A Nanobody Against an Archaeal MoaD/ThiS Family Protein

The surface this nanobody covers, on a MoaD/ThiS family protein from a Candidatus Bathyarchaeota archaeon, comprises the ends of two helices, the loops that follow them and a neighboring pair of strands. Hydrophobic side chains lie there among basic residues and exposed backbone groups.

The target sequence is MVTVYVEFRGEAKRRLGIDKLTVELPENASFIELLEELERKFGWSFKDEFVDESTGSLNSKVVVLVNKTPLRRDFRLLKLKNGDTVVLFPHTVCGG

The starting nanobody is QVQLQESGGGLVQAGGSLRLSCAASGSTDSIVFMGWYRQAPGKEREQVAGIHSLGGINYADSVKGRFTISRDNDTVYLQMNSLKPEDTAVYYCAAYKQDYYDPWKLYDYWGQGTQVTVSS

Computed backbone of the complex, before any changes:
Amino acid sequence: MVTVYVEFRGEAKRRLGIDKLTVELPENASFIELLEELERKFGWSFKDEFVDESTGSLNSKVVVLVNKTPLRRDFRLLKLKNGDTVVLFPHTVCGG
Amino acid sequence: QVQLQESGGGLVQAGGSLRLSCAASGSTDSIVFMGWYRQAPGKEREQVAGIHSLGGINYADSVKGRFTISRDNDTVYLQMNSLKPEDTAVYYCAAYKQDYYDPWKLYDYWGQGTQVTVSS
Repeated sequence: MVTVYVEFRGEAKRRLGIDKLTVELPENASFIELLEELERKFGWSFKDEFVDESTGSLNSKVVVLVNKTPLRRDFRLLKLKNGDTVVLFPHTVCGG
Repeated sequence: QVQLQESGGGLVQAGGSLRLSCAASGSTDSIVFMGWYRQAPGKEREQVAGIHSLGGINYADSVKGRFTISRDNDTVYLQMNSLKPEDTAVYYCAAYKQDYYDPWKLYDYWGQGTQVTVSS
């Protein structure tokens, strides 16, 4: 199991009412598996928000930081490690 | 330290309606989310609807337009209209509470479940 520290910003923070969450994931969990766990917990469609289904890439209007570094478009190869921090900025900049 | 009590389940014919209630008691001051989940035999538990402390509401695609979640203080309701046989499941109320001292910690509490059976 790995422990990942998630921070919610913008509309995610407003919608959830929290800004921080610790998530337990299987070893070698991907960013997608993190989003799926958040969906199971909160019901919001995190994958639809952060992944562009037409390209399979990160949505161009969101920001994701992993250990303070922007997540690259080939994020499907990323494996989360114990103690990783993930900051989620959904694309609600114009509606806040 | 939070107790959840569900009520309102039962047997209903397809097309009918039921209203579920979930009352939270105990130390409820830091509850950030309350929601309804369901589990049919042989399937994984899935979220049906949820309501967040600042008013955000989510529905599963399979229930949108038919189910309505609402909140009155520490009681959450699920109005289920146009029920279908595939809605048959045990429905669970859940609440998430943020730890007062450690904002990274979130505790989950679950009710015992209430059976909803929709006959065709």

Numbering runs sequentially along each chain, without an antibody scheme. All structures here are models, so every effect on binding is a prediction rather than a measurement.

At the outset, the binder's CDR1 touches target Ile18 and Phe42, while CDR2 lies over Arg14 to Gly17 and reaches Phe42 to Trp44. Framework residues Tyr37 and Gln47 hydrogen-bond to the target backbone from Lys41 to Gly43. CDR3 spans the helix end at target Lys41 and the strand from Lys20 to Thr22. Each step alters the running best, initially this design.

The first step changes asparagine 58 to isoleucine in CDR2, and the variant scores below the start. Asparagine hydrogen-bonds to target Arg15 and the Phe42 backbone while resting on Gly43 and Trp44. Isoleucine's side chain cannot make those bonds, which may matter in this setting, but the variant has no reliable pose to inspect.

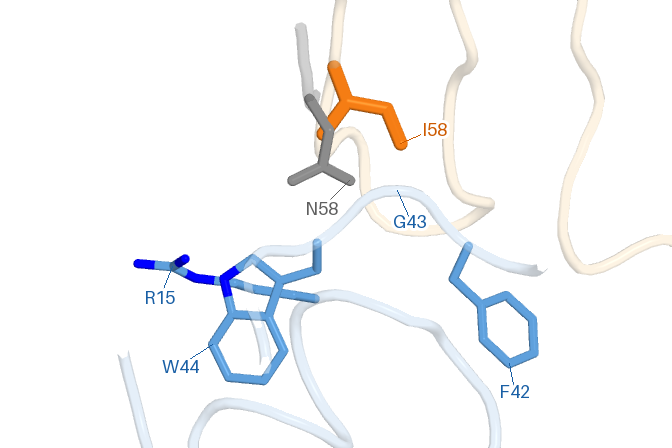
Asparagine 58 to isoleucine, with the old side chain gray, the new one orange and target Arg15, Phe42, Gly43 and Trp44 blue. Throughout, dashed lines are the polar contacts of just the one model drawn; only those that persist from model to model count as bonds in the text.

Substituting glycine 56 to serine, also in CDR2, is expected to help. Glycine only grazes target Arg15, whereas serine lies against it and hydrogen-bonds to its backbone, plausibly satisfying an exposed group at the helix end. Binder Trp104 also gains packing on target Thr22. This variant becomes the running best.

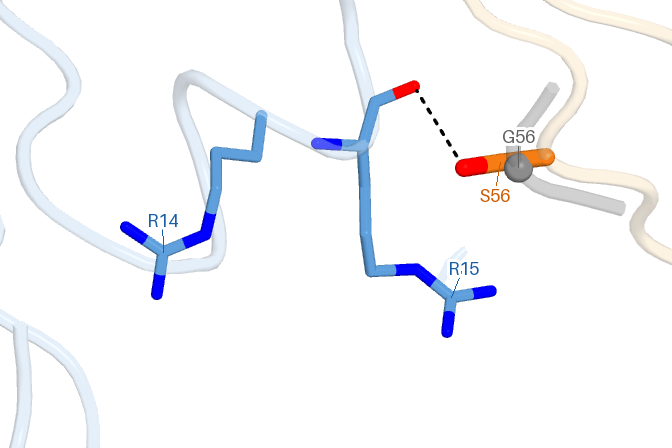
Glycine 56 to serine near target Arg14 and Arg15.

Next, valine 32 to asparagine in CDR1 is combined with asparagine 58 to isoleucine, and predicted affinity decreases. Asn32 keeps valine's contact with target Ile18 and adds a bond to the Gly17 backbone, while binder Gln98 gains bonds to target Asp19 and Lys20. Ile58, however, gives up both of asparagine's bonds and merely leans on target Arg15. That loss may outweigh the gains, and the pair is dropped.

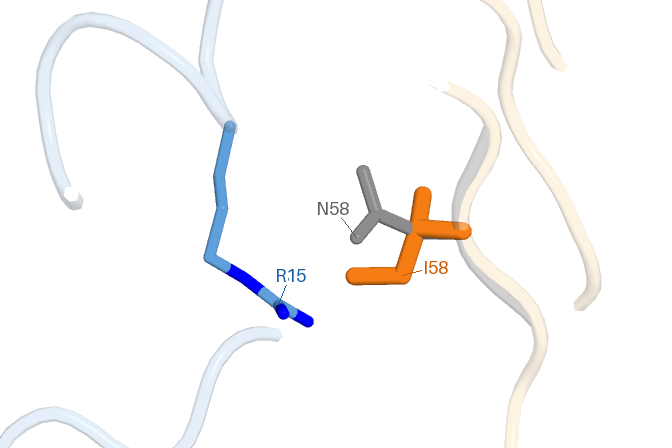
Asparagine 58 to isoleucine by target Arg15, with the old binder laid onto the new pose.

Pairing serine 53 to glutamate with leucine 54 to serine in CDR2 leaves the score about level. Either residue at 53 scarcely reaches target Gly17. At 54, packing on target Arg14 and Gly17 gives way to hydrogen bonds with the Arg14 and Arg15 backbone, perhaps an even trade. The running best stands.

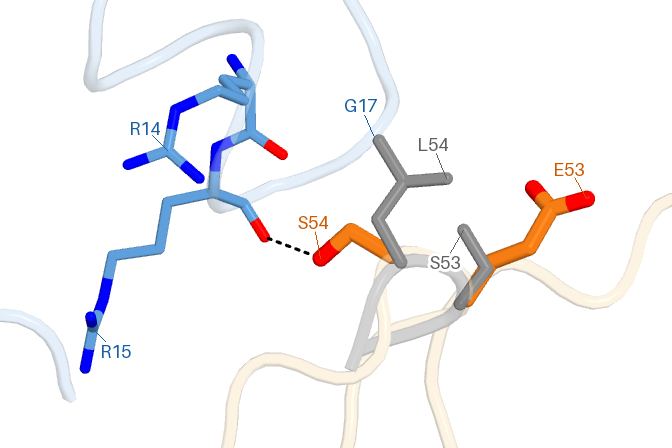
Serine 53 to glutamate and leucine 54 to serine beside target Arg14, Arg15 and Gly17.

In CDR3, tyrosine 96 to serine with tryptophan 104 to phenylalanine is computed to be strongly unfavorable. Tyr96 covers target Lys41 and Phe42 and bonds to the Lys41 backbone. Trp104 spreads across target Tyr5 to Glu7 and Lys20 to Thr22, pairing its backbone with Thr22. Both replacements are smaller and probably bury less surface, but the variant's placement is uncertain and neither can be blamed alone.

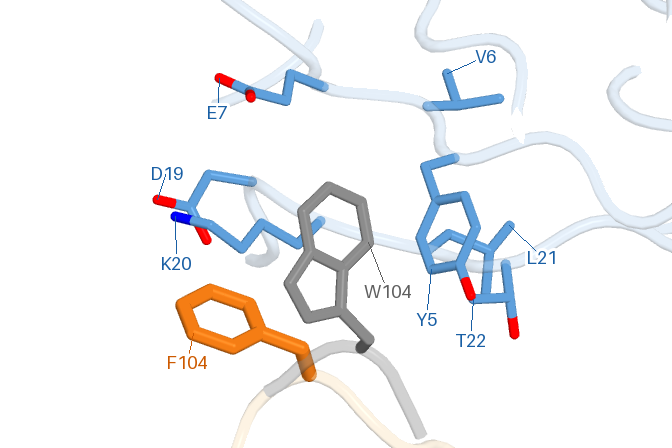
Tryptophan 104 to phenylalanine, laid onto the earlier pose, near target Tyr5 to Glu7 and Asp19 to Thr22.

Leucine 54 to isoleucine together with tyrosine 96 to lysine also scores far below the running best, and yields no trustworthy complex. Isoleucine moves a branch next to the backbone where leucine meets target Arg14 and Gly17. Lysine removes a ring from target Phe42 and could bring positive charge close to Lys41, a possible source of repulsion.

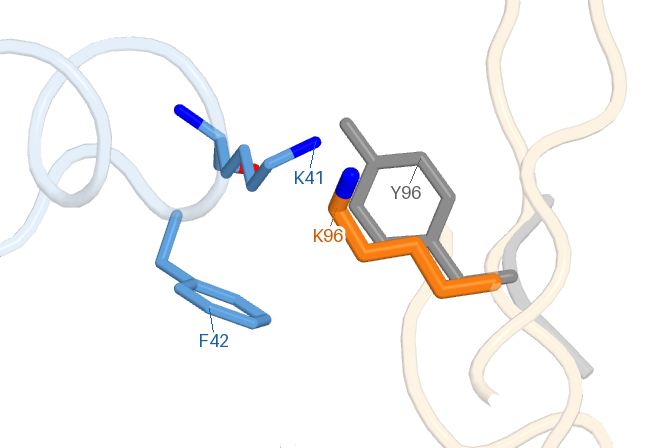
Tyrosine 96 to lysine by target Lys41 and Phe42.

Changing histidine 52 to glutamate in CDR2 is expected to hurt greatly. Histidine sits against target Arg15, Leu16 and Phe42. The model cannot place the variant with confidence, but a carboxylate is probably costly to bury beside leucine and phenylalanine, even with an arginine nearby.

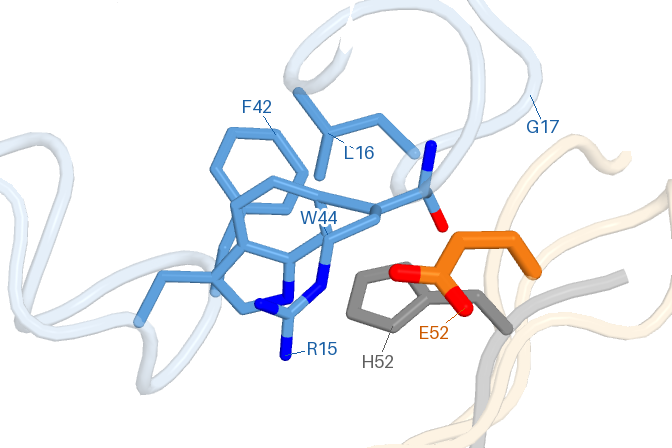
Histidine 52 to glutamate among target Arg15, Leu16, Gly17, Phe42 and Trp44.

The combination of histidine 52 to tryptophan and asparagine 58 to leucine is far inferior by the score, again without a dependable pose. Tryptophan may crowd histidine's place by target Leu16 and Phe42, and leucine cannot reproduce the side-chain bonds to Arg15 and the Phe42 backbone. Their separate effects are unknown.

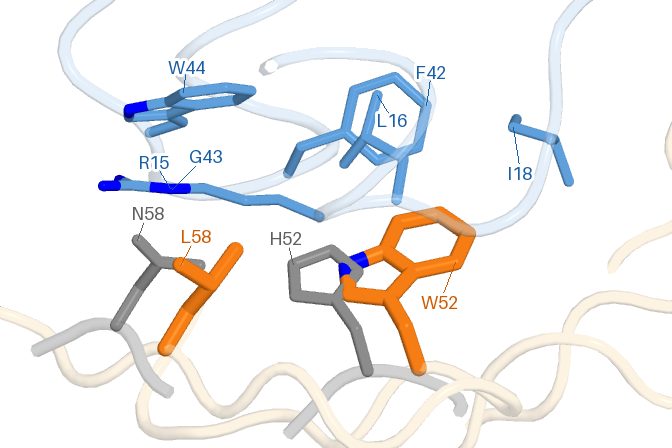
Histidine 52 to tryptophan and asparagine 58 to leucine near target Arg15, Leu16 and Phe42 to Trp44.

With serine 53 to glutamine, predicted affinity increases. Serine hardly meets target Gly17, but the longer glutamine rests on it and bonds to its backbone, which glycine leaves accessible. The amide can donate a hydrogen bond, unlike the glutamate tried earlier. Binder His52 also gains a bond to the target Leu16 backbone, although Trp104 loses its packing on target Thr22. Gln53 joins the running best.

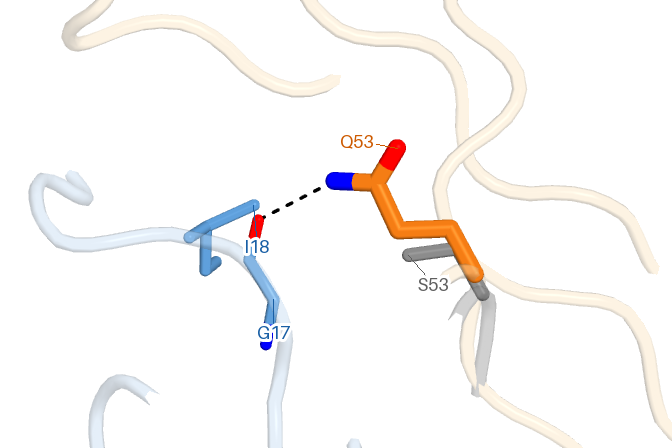
Serine 53 to glutamine beside target Gly17 and Ile18.

The step from histidine 52 to tyrosine scores below this design. Both rings contact target Leu16, Phe42 and Trp44, but histidine's bonds to the Leu16 backbone and to Trp44 are exchanged for one to the Phe42 backbone. The larger ring seems to fit less well, so histidine stays.

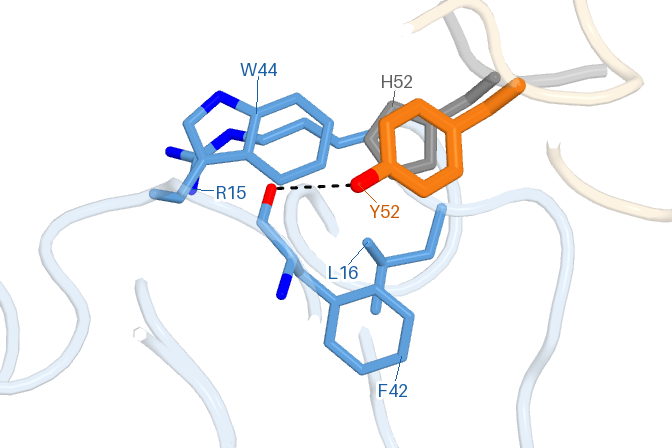
Histidine 52 to tyrosine among target Arg15, Leu16, Phe42 and Trp44.

Leucine 54 to isoleucine, now with tyrosine 96 to arginine, is computed to be highly unfavorable, and the binder's position is unresolved. Leucine's contact with target Gly17 and tyrosine's hold on Lys41 and Phe42 are both at stake. Positive charge near Lys41 is again suspect, but the lysine variant also carried Ile54, so the cause remains ambiguous.

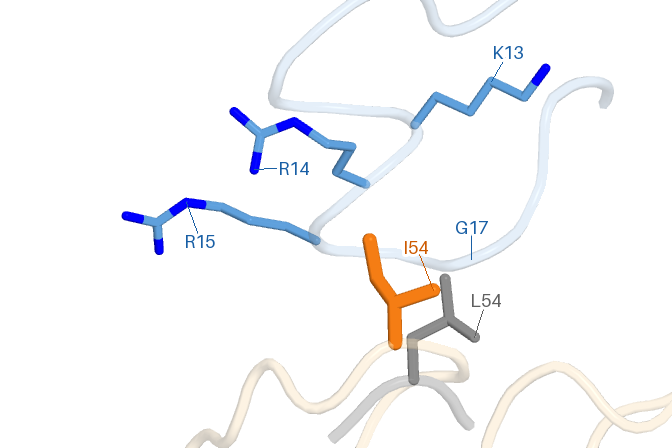
Leucine 54 to isoleucine near target Lys13, Arg14, Arg15 and Gly17.

On its own, leucine 54 to glutamine is expected to hurt. Glutamine still touches target Gly17 but adds no hydrogen bond, and neighboring binder Gln53 loses its packing there. A polar group without a partner may be a poor exchange for leucine, which is retained.

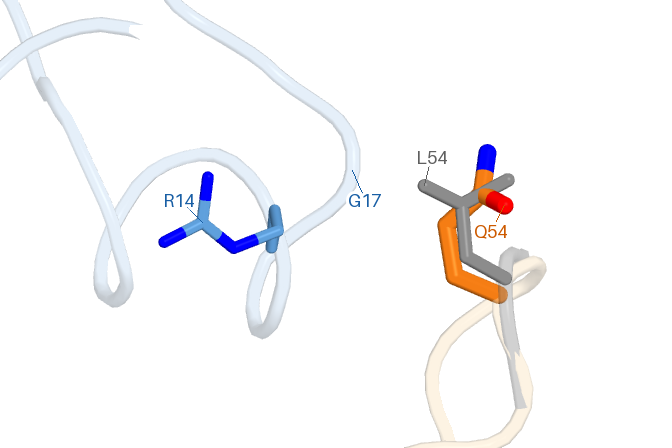
Leucine 54 to glutamine by target Arg14 and Gly17.

When asparagine 58 to isoleucine is applied to the current running best, predicted affinity decreases sharply. Asparagine here bonds to the target Gly43 backbone and contacts Gly43 and Trp44. Losing that bond may matter while histidine occupies position 52, though no credible pose emerges to confirm it.

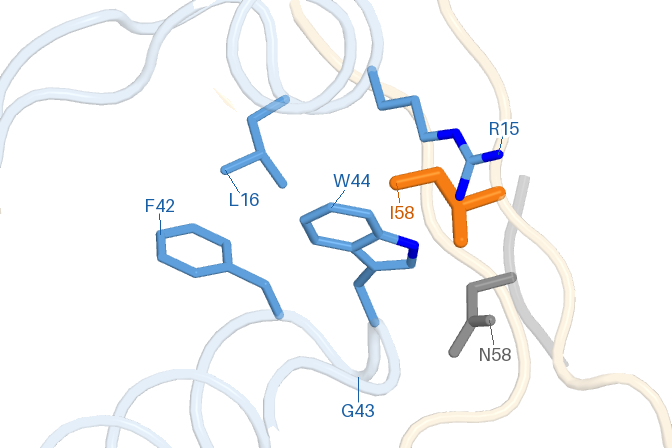
Asparagine 58 to isoleucine near target Arg15, Leu16 and Phe42 to Trp44.

Histidine 52 to glycine with leucine 54 to phenylalanine is superior by the score. Glycine surrenders histidine's bonds and only brushes target Arg15 and Leu16, while phenylalanine covers Gly17 as leucine did. Binder Phe33 gains contact with target Ile18 and Phe42, and binder Leu106 with Ile18. Meanwhile binder Ser56 loses its bond to target Arg15, and Tyr96 lets go of target Lys41. Removing histidine may let the binder settle onto the hydrophobic patch, but neither substitution is isolated. Both are carried forward.

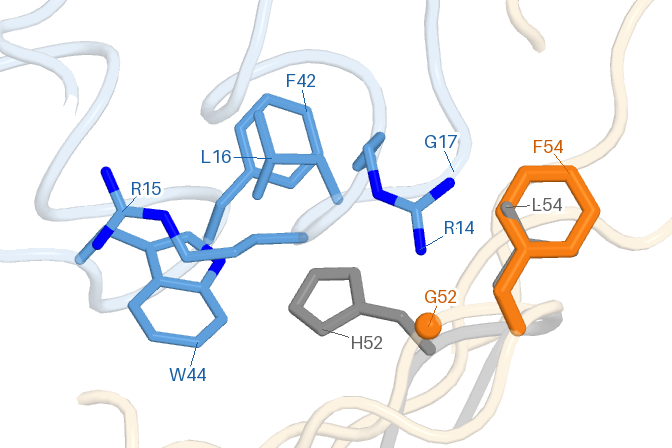
Histidine 52 to glycine and leucine 54 to phenylalanine near target Arg14 to Gly17, Phe42 and Trp44.

Taken alone, valine 32 to asparagine scores above the running best and is kept. Asparagine preserves the contact with target Ile18 and adds a bond to the Gly17 backbone, as it did earlier, suggesting that Ile58 was that pair's liability. Binder Leu106 gains contact with target Phe42, while binder Phe33 slips off Ile18.

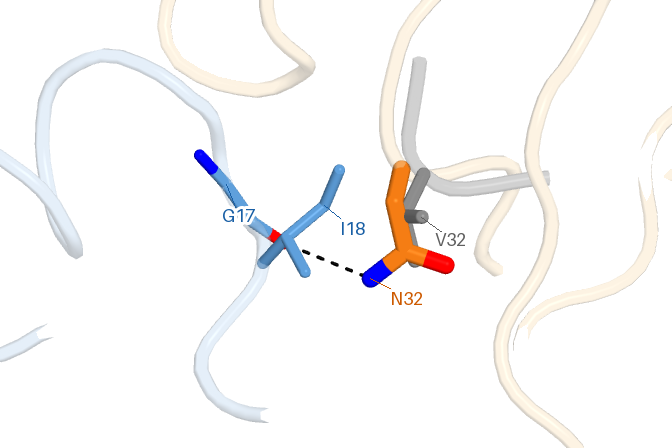
Valine 32 to asparagine beside target Gly17 and Ile18.

In CDR3, leucine 106 to tyrosine is far inferior by the score. Leucine nests among target Ile18, Leu21 and Phe42. Tyrosine retains only Leu21 and bonds to Lys41, apparently too long and polar for the hydrophobic site. New contacts from binder Phe33 to target Trp44 and from binder Trp104 to target Thr22 do not compensate.

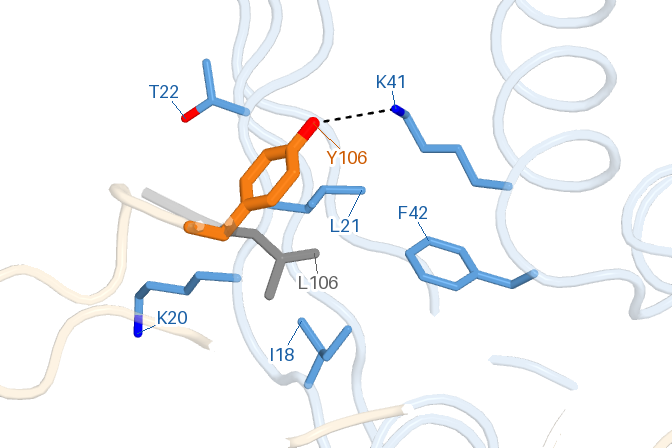
Leucine 106 to tyrosine near target Ile18, Leu21, Lys41 and Phe42.

Asparagine 58 to isoleucine with proline 103 to valine in CDR3 is computed to be favorable. Ile58 forfeits the bond to the target Gly43 backbone but packs on both Gly43 and Trp44, and valine rests on target Lys20 as proline did. Binder Phe33 regains target Ile18, and binder Phe54 reaches target Arg14. Gly52 may have made room for isoleucine, or Val103 may supply the gain; the contacts do not decide. Both substitutions are kept.

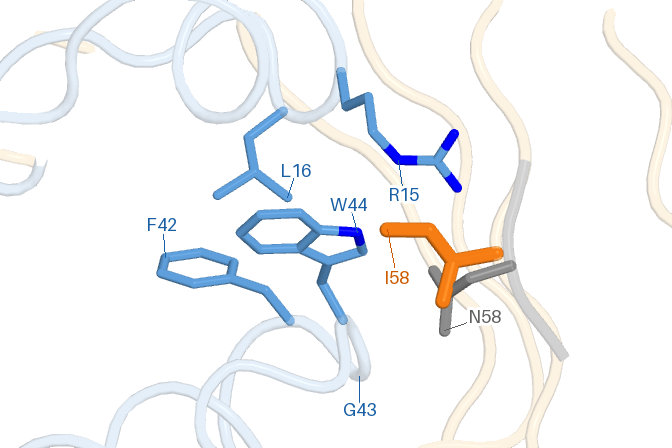
Asparagine 58 to isoleucine by target Arg15, Leu16 and Phe42 to Trp44.

This design is the overall best, scoring far above the start with a confidently modeled interface. It carries Asn32, Gly52, Gln53, Phe54, Ser56, Ile58 and Val103.

Its sequence is QVQLQESGGGLVQAGGSLRLSCAASGSTDSINFMGWYRQAPGKEREQVAGIGQFGSIIYADSVKGRFTISRDNDTVYLQMNSLKPEDTAVYYCAAYKQDYYDVWKLYDYWGQGTQVTVSS

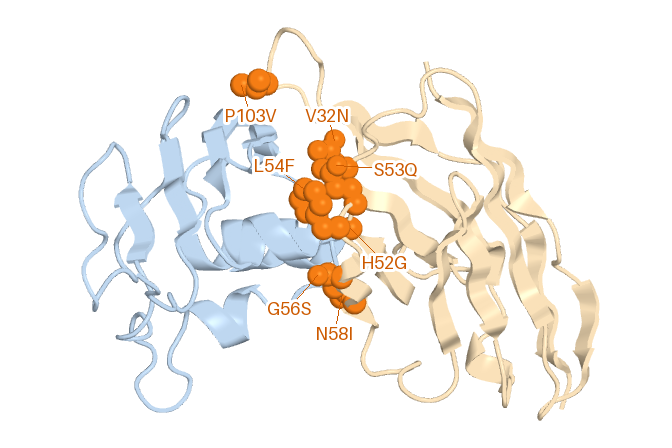
The final complex, with the target pale blue, the binder pale orange and side chains that differ from the start as orange spheres.

The predictions favor a hydrophobic center bordered by hydrogen bonds to the target backbone. Binder Phe33 and Leu106 cover the patch formed by target Leu16, Ile18, Leu21 and Phe42, with Tyr96 also on Phe42 and Trp104 across the strands, though the two are never varied singly. Around them, the models favor amides at binder positions 32 and 53 for target Gly17, serine at 56 against target Arg15, and phenylalanine at 54 paired with glycine at 52. Framework Tyr37 and Gln47 keep their backbone bonds throughout the comparison of start and finish.

The predictions disfavor glutamate or larger rings at binder position 52, glutamine at 54, tyrosine at 106 and, less certainly, small or basic residues at 96. Position 58 depends on its surroundings: asparagine is preferred while His52 is present, and isoleucine is favored only in a design that also carries Gly52 and Val103.